The target is the molybdopterin synthase sulfur carrier subunit from Chlorobiaceae.

Target sequence: MSNEHTMDITVQCFASAREILARRSFQMTVAEGTTIGMLEKEIRSMSSQLAELPFMLALNMSYPSRETVVREGDEVAIIPPVSGG

Starting minibinder sequence: SKHLNKEELKKAEKLAELYKQLVKAIKEGKDDEDTLEMYALVKKILIKLLVKDEKVAEKYMKEFEKDDPEYGKEFKKEYEEEKEEQEKKAQ

A model of the two together, with the target as the first chain:
């Protein structure tokens, strides 16, 4: 198996993102050079419900710019809004 | 930078609101593992953002302490610890 131009990252799901994706966390394989902005688009494409959420992405427990390039083994968190109820 | 730009200010505002909502949820007994993990994550991200702009940080810390004195004081303690750590790195 070749990983020469791809890398694995871990995505953690919270609140409504966890409910929509039905998992606490998952691994994603992405191309080298993938930015946070590109990753957000990929995550939104996983579900029409996710596409409608105004979630934020955290990278390794920090707030990244959209231009930040993710690296092998990075941890990404989907931080959705907390519902009023 | 010593100041947050417009984009960072908008994110700080959203994170601050989320932080307060999580504190409220925890105090109402919704303190399951998912909620506590999200609380810790949101708090850490917000603190790392706020150390870049002391004036904005003071505004939010005052707001948080008014909202909930116990959680607000803990937030301020962690903010000061992070600020001190960043100052050591900057020399």
């Amino acid at each position: 198996m070749s990983n020469e131009h791809t890398m694995d990252i871990t995505v953690q799901c919270f609140a409504s993102a966890r409910e929509i994706l039905a998992r606490r966390s998952f691994q994603m394989t992405v191309a080298e050079g993938t930015t946070i902005g590109m990753l957000e688009k990929e995550i939104r494409s996983m579900s029409s419900q996710l596409a409608e959420l105004p979630f934020m992405l955290a990278l390794n427990m920090s707030y990244p710019s959209r231009e930040t390039v993710v690296r092998e083994g990075d941890e990404v968190a989907i931080i959705p809004p907390v519902s009023g109820g | 930078s010593k100041h947050l730009n417009k984009e960072e200010l908008k994110k700080a505002e959203k994170l601050a609101e989320l932080y307060k909502q999580l504190v409220k949820a925890i105090k109402e007994g919704k303190d399951d593992e998912d909620t506590l993990e999200m609380y810790a994550l949101v708090k850490k991200i917000l603190i790392k953002l706020l150390v870049k702009d002391e004036k904005v940080a003071e505004k939010y810390m005052k707001e948080f302490e008014k909202d909930d004195p116990e959680y607000g004081k803990e937030f301020k303690k962690e903010y000061e610890e992070e600020k001190e750590e960043q100052e050591k790195k900057a020399q």

Every structure and binding outcome here comes from computation, not from experiment.

## Candidate 1

Q: The binder's Met38, in helix 2, rests against the target's Phe14, Pro80 and Val82. True or false: changing methionine 38 to glutamine would improve predicted binding.

A: False, the two would tie, so the starting design remains the running best. Gln38 keeps only the Phe14 contact. Its similar length may make it an adequate substitute despite its polar tip.

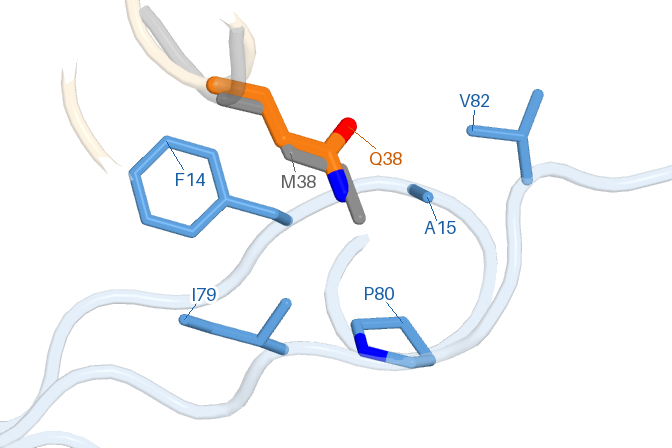
Methionine 38 to glutamine, with the old side chain gray, the new one orange and target residues, including Phe14, Pro80 and Val82, blue. Throughout, dashed lines are the polar contacts of just the one model drawn; the text follows the consensus of the predictions, so the two can differ.

## Candidate 2

Q: The binder's Leu41, in helix 2, touches the target's Phe14, Met61 and Ile79. Is leucine 41 to valine predicted to strengthen or weaken binding?

A: Neither; predicted binding stays about the same. Val41 loses Ile79, while the binder's Lys11 gains the target's Met56. Keeping hydrophobic contact with Phe14 and Met61 may be enough.

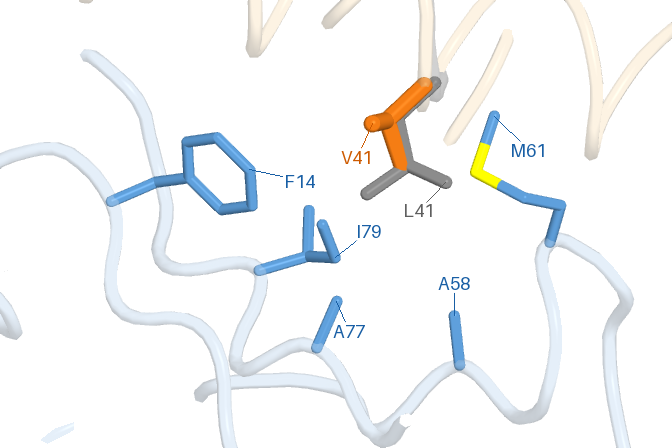
Leucine 41 to valine, near the target's Phe14, Met61 and Ile79.

## Candidate 3

Q: Does changing methionine 38 to asparagine, where the binder meets the target's Phe14, Pro80 and Val82, cost any predicted binding?

A: Yes, a great deal. The binder cannot be placed reliably, so its contacts are unknown. Since glutamine is tolerated, asparagine probably suffers from being short as well as polar beside this hydrophobic patch.

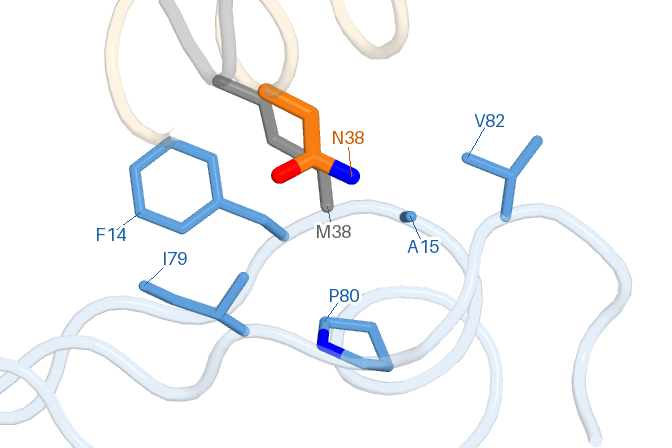
Methionine 38 to asparagine, with the target's Phe14, Pro80 and Val82.

## Candidate 4

Q: The binder's Lys48, in helix 2, hydrogen bonds to the target's Ser62. Is lysine 48 to asparagine predicted to improve on the running best?

A: No, they are roughly equal. Asn48 keeps that bond and adds one to the backbone of the target's Met61. Hydrogen bonds compete with water, which may explain the lack of gain.

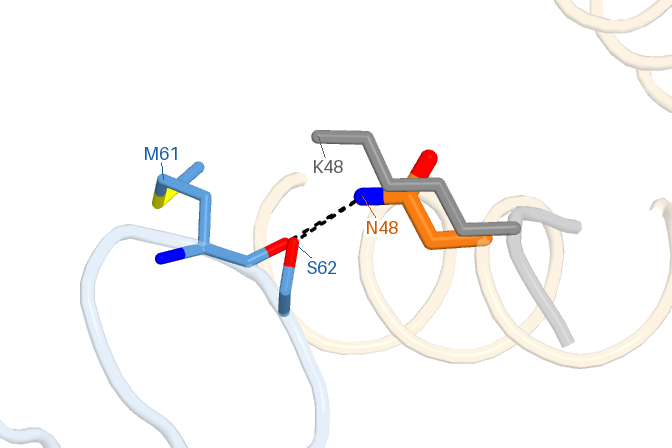
Lysine 48 to asparagine, beside the target's Met61 and Ser62.

## Candidate 5

Q: The binder's Glu33, in helix 2, forms a salt bridge with the target's loop residue Arg24. True or false: glutamate 33 to aspartate would outperform the running best in predicted binding.

A: False, they would tie. The shorter Asp33 has no lasting target contact. Elsewhere, binder Lys11 gains target Met56, and binder Glu37 loses target Phe14. This salt bridge appears dispensable.

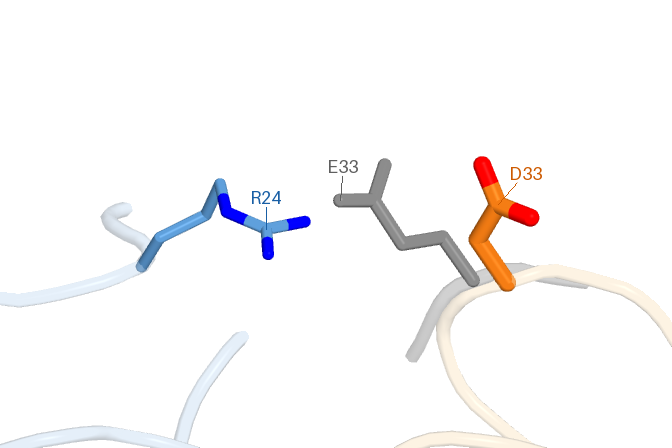
Glutamate 33 to aspartate, with the target's Arg24.

## Candidate 6

Q: The binder's Lys48 still hydrogen bonds to the target's Ser62. Is lysine 48 to glycine predicted to strengthen or weaken binding?

A: Neither; the prediction is about level. Gly48 makes no persistent contact, while the binder's Lys11 and Leu49 gain the target's Met56 and Tyr63, respectively. With lysine, asparagine and glycine all comparable, this side chain seems to contribute little.

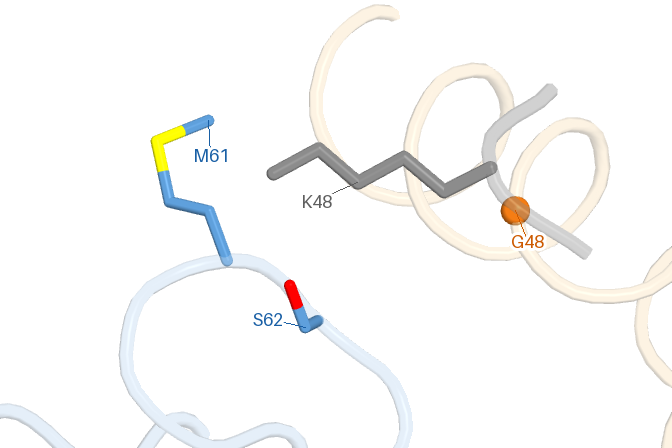
Lysine 48 to glycine, with the target's Met61 and Ser62.

## Candidate 7

Q: The binder's Glu37, in helix 2, touches the target's Phe14 and forms a salt bridge with its Arg24. Does glutamate 37 to lysine cost any predicted binding?

A: No cost; predicted binding holds. Lys37 loses both interactions and puts a positive charge near the positive Arg24. The contacts do not explain this tolerance.

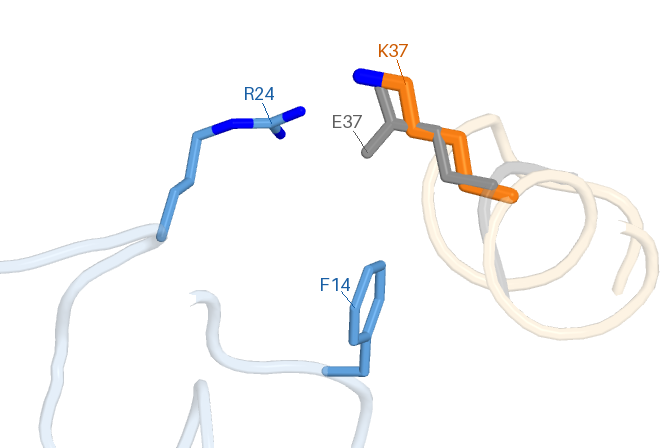
Glutamate 37 to lysine, near the target's Phe14 and Arg24.

## Candidate 8

Q: The binder's Met38 lies against the target's Phe14, Pro80 and Val82. Is methionine 38 to tyrosine predicted to be an improvement?

A: Yes, and it becomes the running best. Tyr38 touches the target's Phe14, Ala15 and Ile79 and hydrogen bonds to the Pro80 backbone. The ring probably fills the hydrophobic patch while the hydroxyl anchors it. Elsewhere, binder Lys11 gains target Met56, and binder Asp34 loses its packing against target Arg18 but keeps the salt bridge.

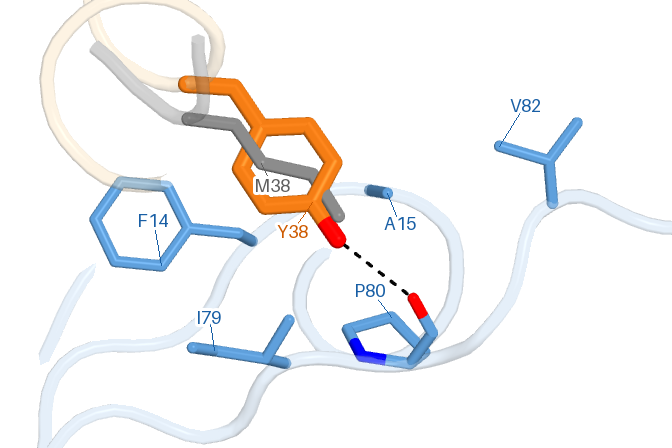
Methionine 38 to tyrosine, among the target's Phe14, Ala15, Ile79 and Pro80.

## Candidate 9

Q: The binder's Asp34, in helix 2, now forms salt bridges with the target's Arg18 and Arg24. True or false: aspartate 34 to phenylalanine would outperform the running best in predicted binding.

A: False, it would fall far behind. The modelled complex is too uncertain to give contacts. A bulky, uncharged ring probably suits these arginines poorly compared with a small acid.

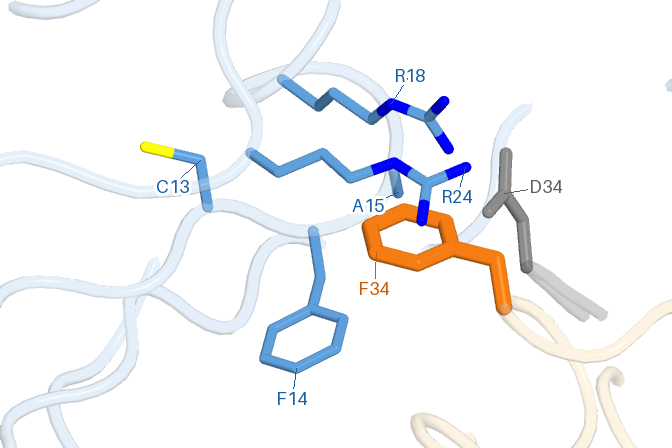
Aspartate 34 to phenylalanine, with the target's Phe14, Arg18 and Arg24.

## Candidate 10

Q: The binder's Tyr38 engages the target's Phe14, Ala15, Ile79 and Pro80 backbone. Is tyrosine 38 to leucine predicted to strengthen or weaken binding?

A: It is predicted to weaken it. Leu38 keeps only Phe14, which the binder's Glu37 stops touching. Hydrophobicity alone apparently cannot replace tyrosine's reach and hydrogen bond.

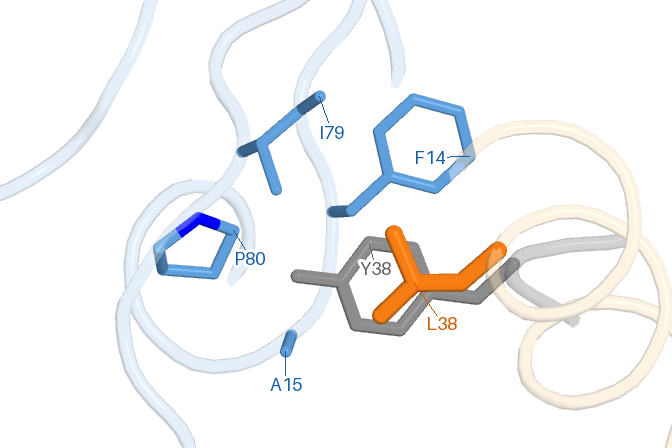
Tyrosine 38 to leucine, near the target's Phe14, Ala15, Ile79 and Pro80.

## Candidate 11

Q: The binder's Leu49, in helix 2, only grazes the target's Tyr63. Does leucine 49 to isoleucine cost any predicted binding?

A: No, it holds steady. Ile49 sits more fully against Tyr63, but this contact may be too peripheral to matter much.

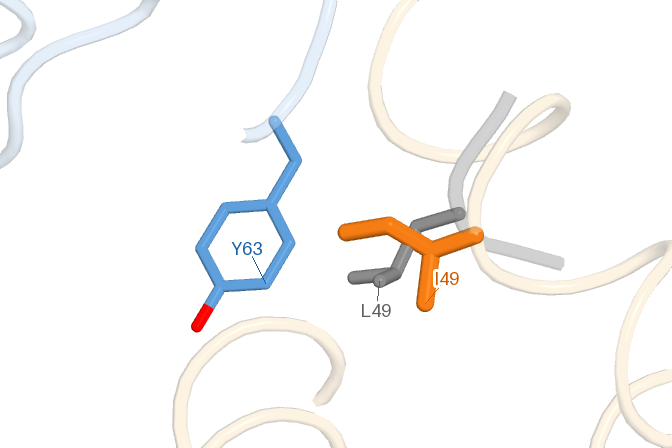
Leucine 49 to isoleucine, beside the target's Tyr63.

## Candidate 12

Q: The binder's Lys44, in helix 2, leans on the target's Met61. Is lysine 44 to methionine predicted to improve on the running best?

A: No, it is roughly equal. Met44 keeps the same contact, suggesting that lysine's hydrocarbon stretch already does the job and its charge is unimportant.

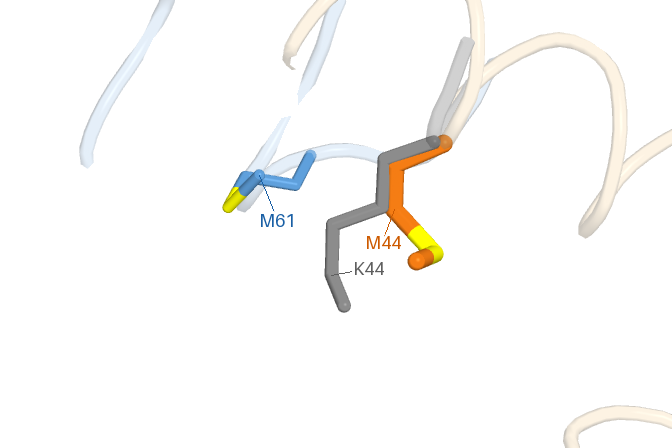
Lysine 44 to methionine, beside the target's Met61.

## Candidate 13

Q: The binder's Tyr38 contacts the target's Phe14, Ala15, Ile79 and Pro80. True or false: tyrosine 38 to valine would beat the running best in predicted binding.

A: False, it would trail by a wide margin. Val38 touches the target's Phe14 and Val82, with no hydrogen bond. Binder Leu22 replaces Gln21 against Val82, binder Glu33 pairs with target Arg24, and binder Lys11 loses target Met56. Valine is probably too short to fill tyrosine's space.

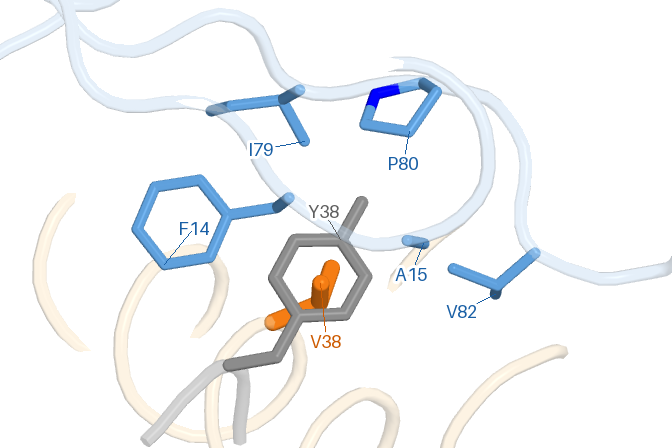
Tyrosine 38 to valine, near the target's Phe14, Ile79, Pro80 and Val82.

## Candidate 14

Q: The binder's Leu49 just brushes the target's Tyr63. Is leucine 49 to valine predicted to strengthen or weaken binding?

A: Neither; predicted binding hardly moves. Val49 rests against Tyr63, and the binder's Lys11 gains a hydrogen bond to that tyrosine. As with isoleucine, the exact hydrophobic shape seems unimportant here.

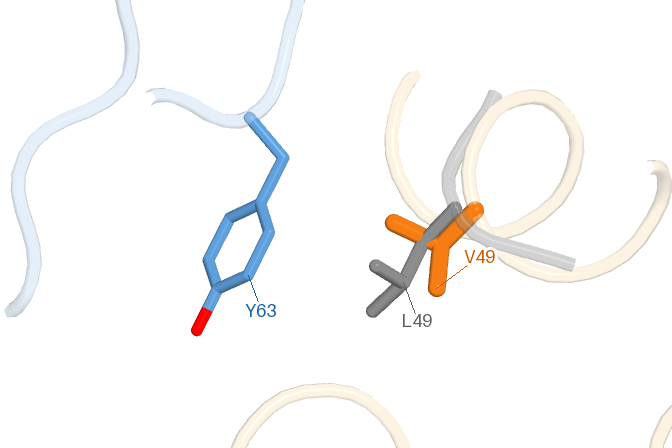
Leucine 49 to valine, beside the target's Tyr63.

## Candidate 15

Q: The binder's Ile45, in helix 2, touches the target's Ala58, Met61 and Ser62. Does isoleucine 45 to valine cost any predicted binding?

A: No, it brings a large predicted gain and joins Tyr38 in the running best. Val45 contacts the target's Met61 and Tyr63, and the binder's Leu41 now reaches the target's Ala77. Removing one carbon may let the helix settle more snugly.

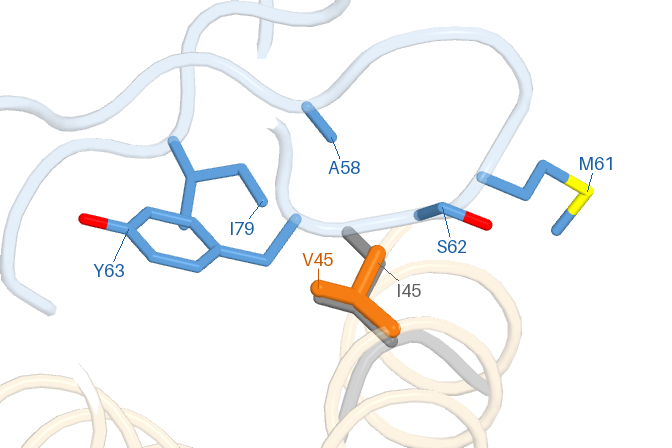
Isoleucine 45 to valine, among the target's Ala58, Met61, Ser62 and Tyr63.

## Candidate 16

Q: The binder's Lys11, in helix 1, lies against the target's Met56 and Tyr63. Is lysine 11 to alanine predicted to be an improvement?

A: Yes, and the change is carried forward. Ala11 keeps both contacts. It may gain by sparing this largely nonpolar surface a flexible, charged side chain, and alanine also favors helices.

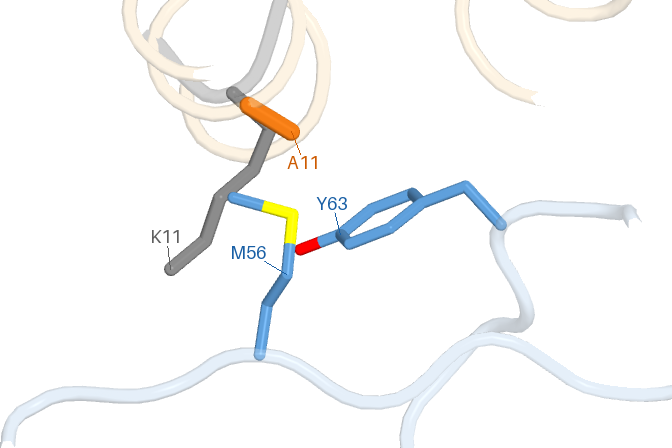
Lysine 11 to alanine, beside the target's Met56 and Tyr63.

## What this target wants

The overall best design combines Tyr38, Val45 and Ala11. Its interface is modelled with confidence, and it is predicted to bind far better than the start.

Final sequence: SKHLNKEELKAAEKLAELYKQLVKAIKEGKDDEDTLEYYALVKKVLIKLLVKDEKVAEKYMKEFEKDDPEYGKEFKKEYEEEKEEQEKKAQ

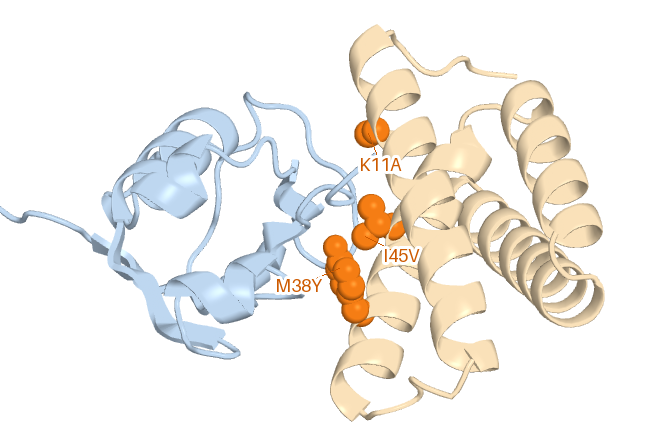
The final complex, with the target pale blue, the binder pale orange and side chains that differ from the start as orange spheres.

The predictions favor an interface built around the binder's helix 2. They prefer tyrosine at 38, reaching the target's Phe14, Ala15, Ile79 and Pro80 backbone, and compact valine at 45, against its Met61 and Tyr63. They also favor keeping aspartate at 34, facing the target's Arg18 and Arg24, though phenylalanine is the only alternative tried.

On helix 1, small alanine is preferred to lysine at 11. The binder's Leu15 and Leu18 supply further hydrophobic contacts, but their importance is untested. Binder positions 33, 37, 41, 44, 48 and 49 tolerate the changes tried without benefiting, so an added contact need not mean a better design. Above all, the predictions argue against a bulky, uncharged ring at 34 and short side chains such as asparagine or valine at 38, where even leucine falls behind tyrosine.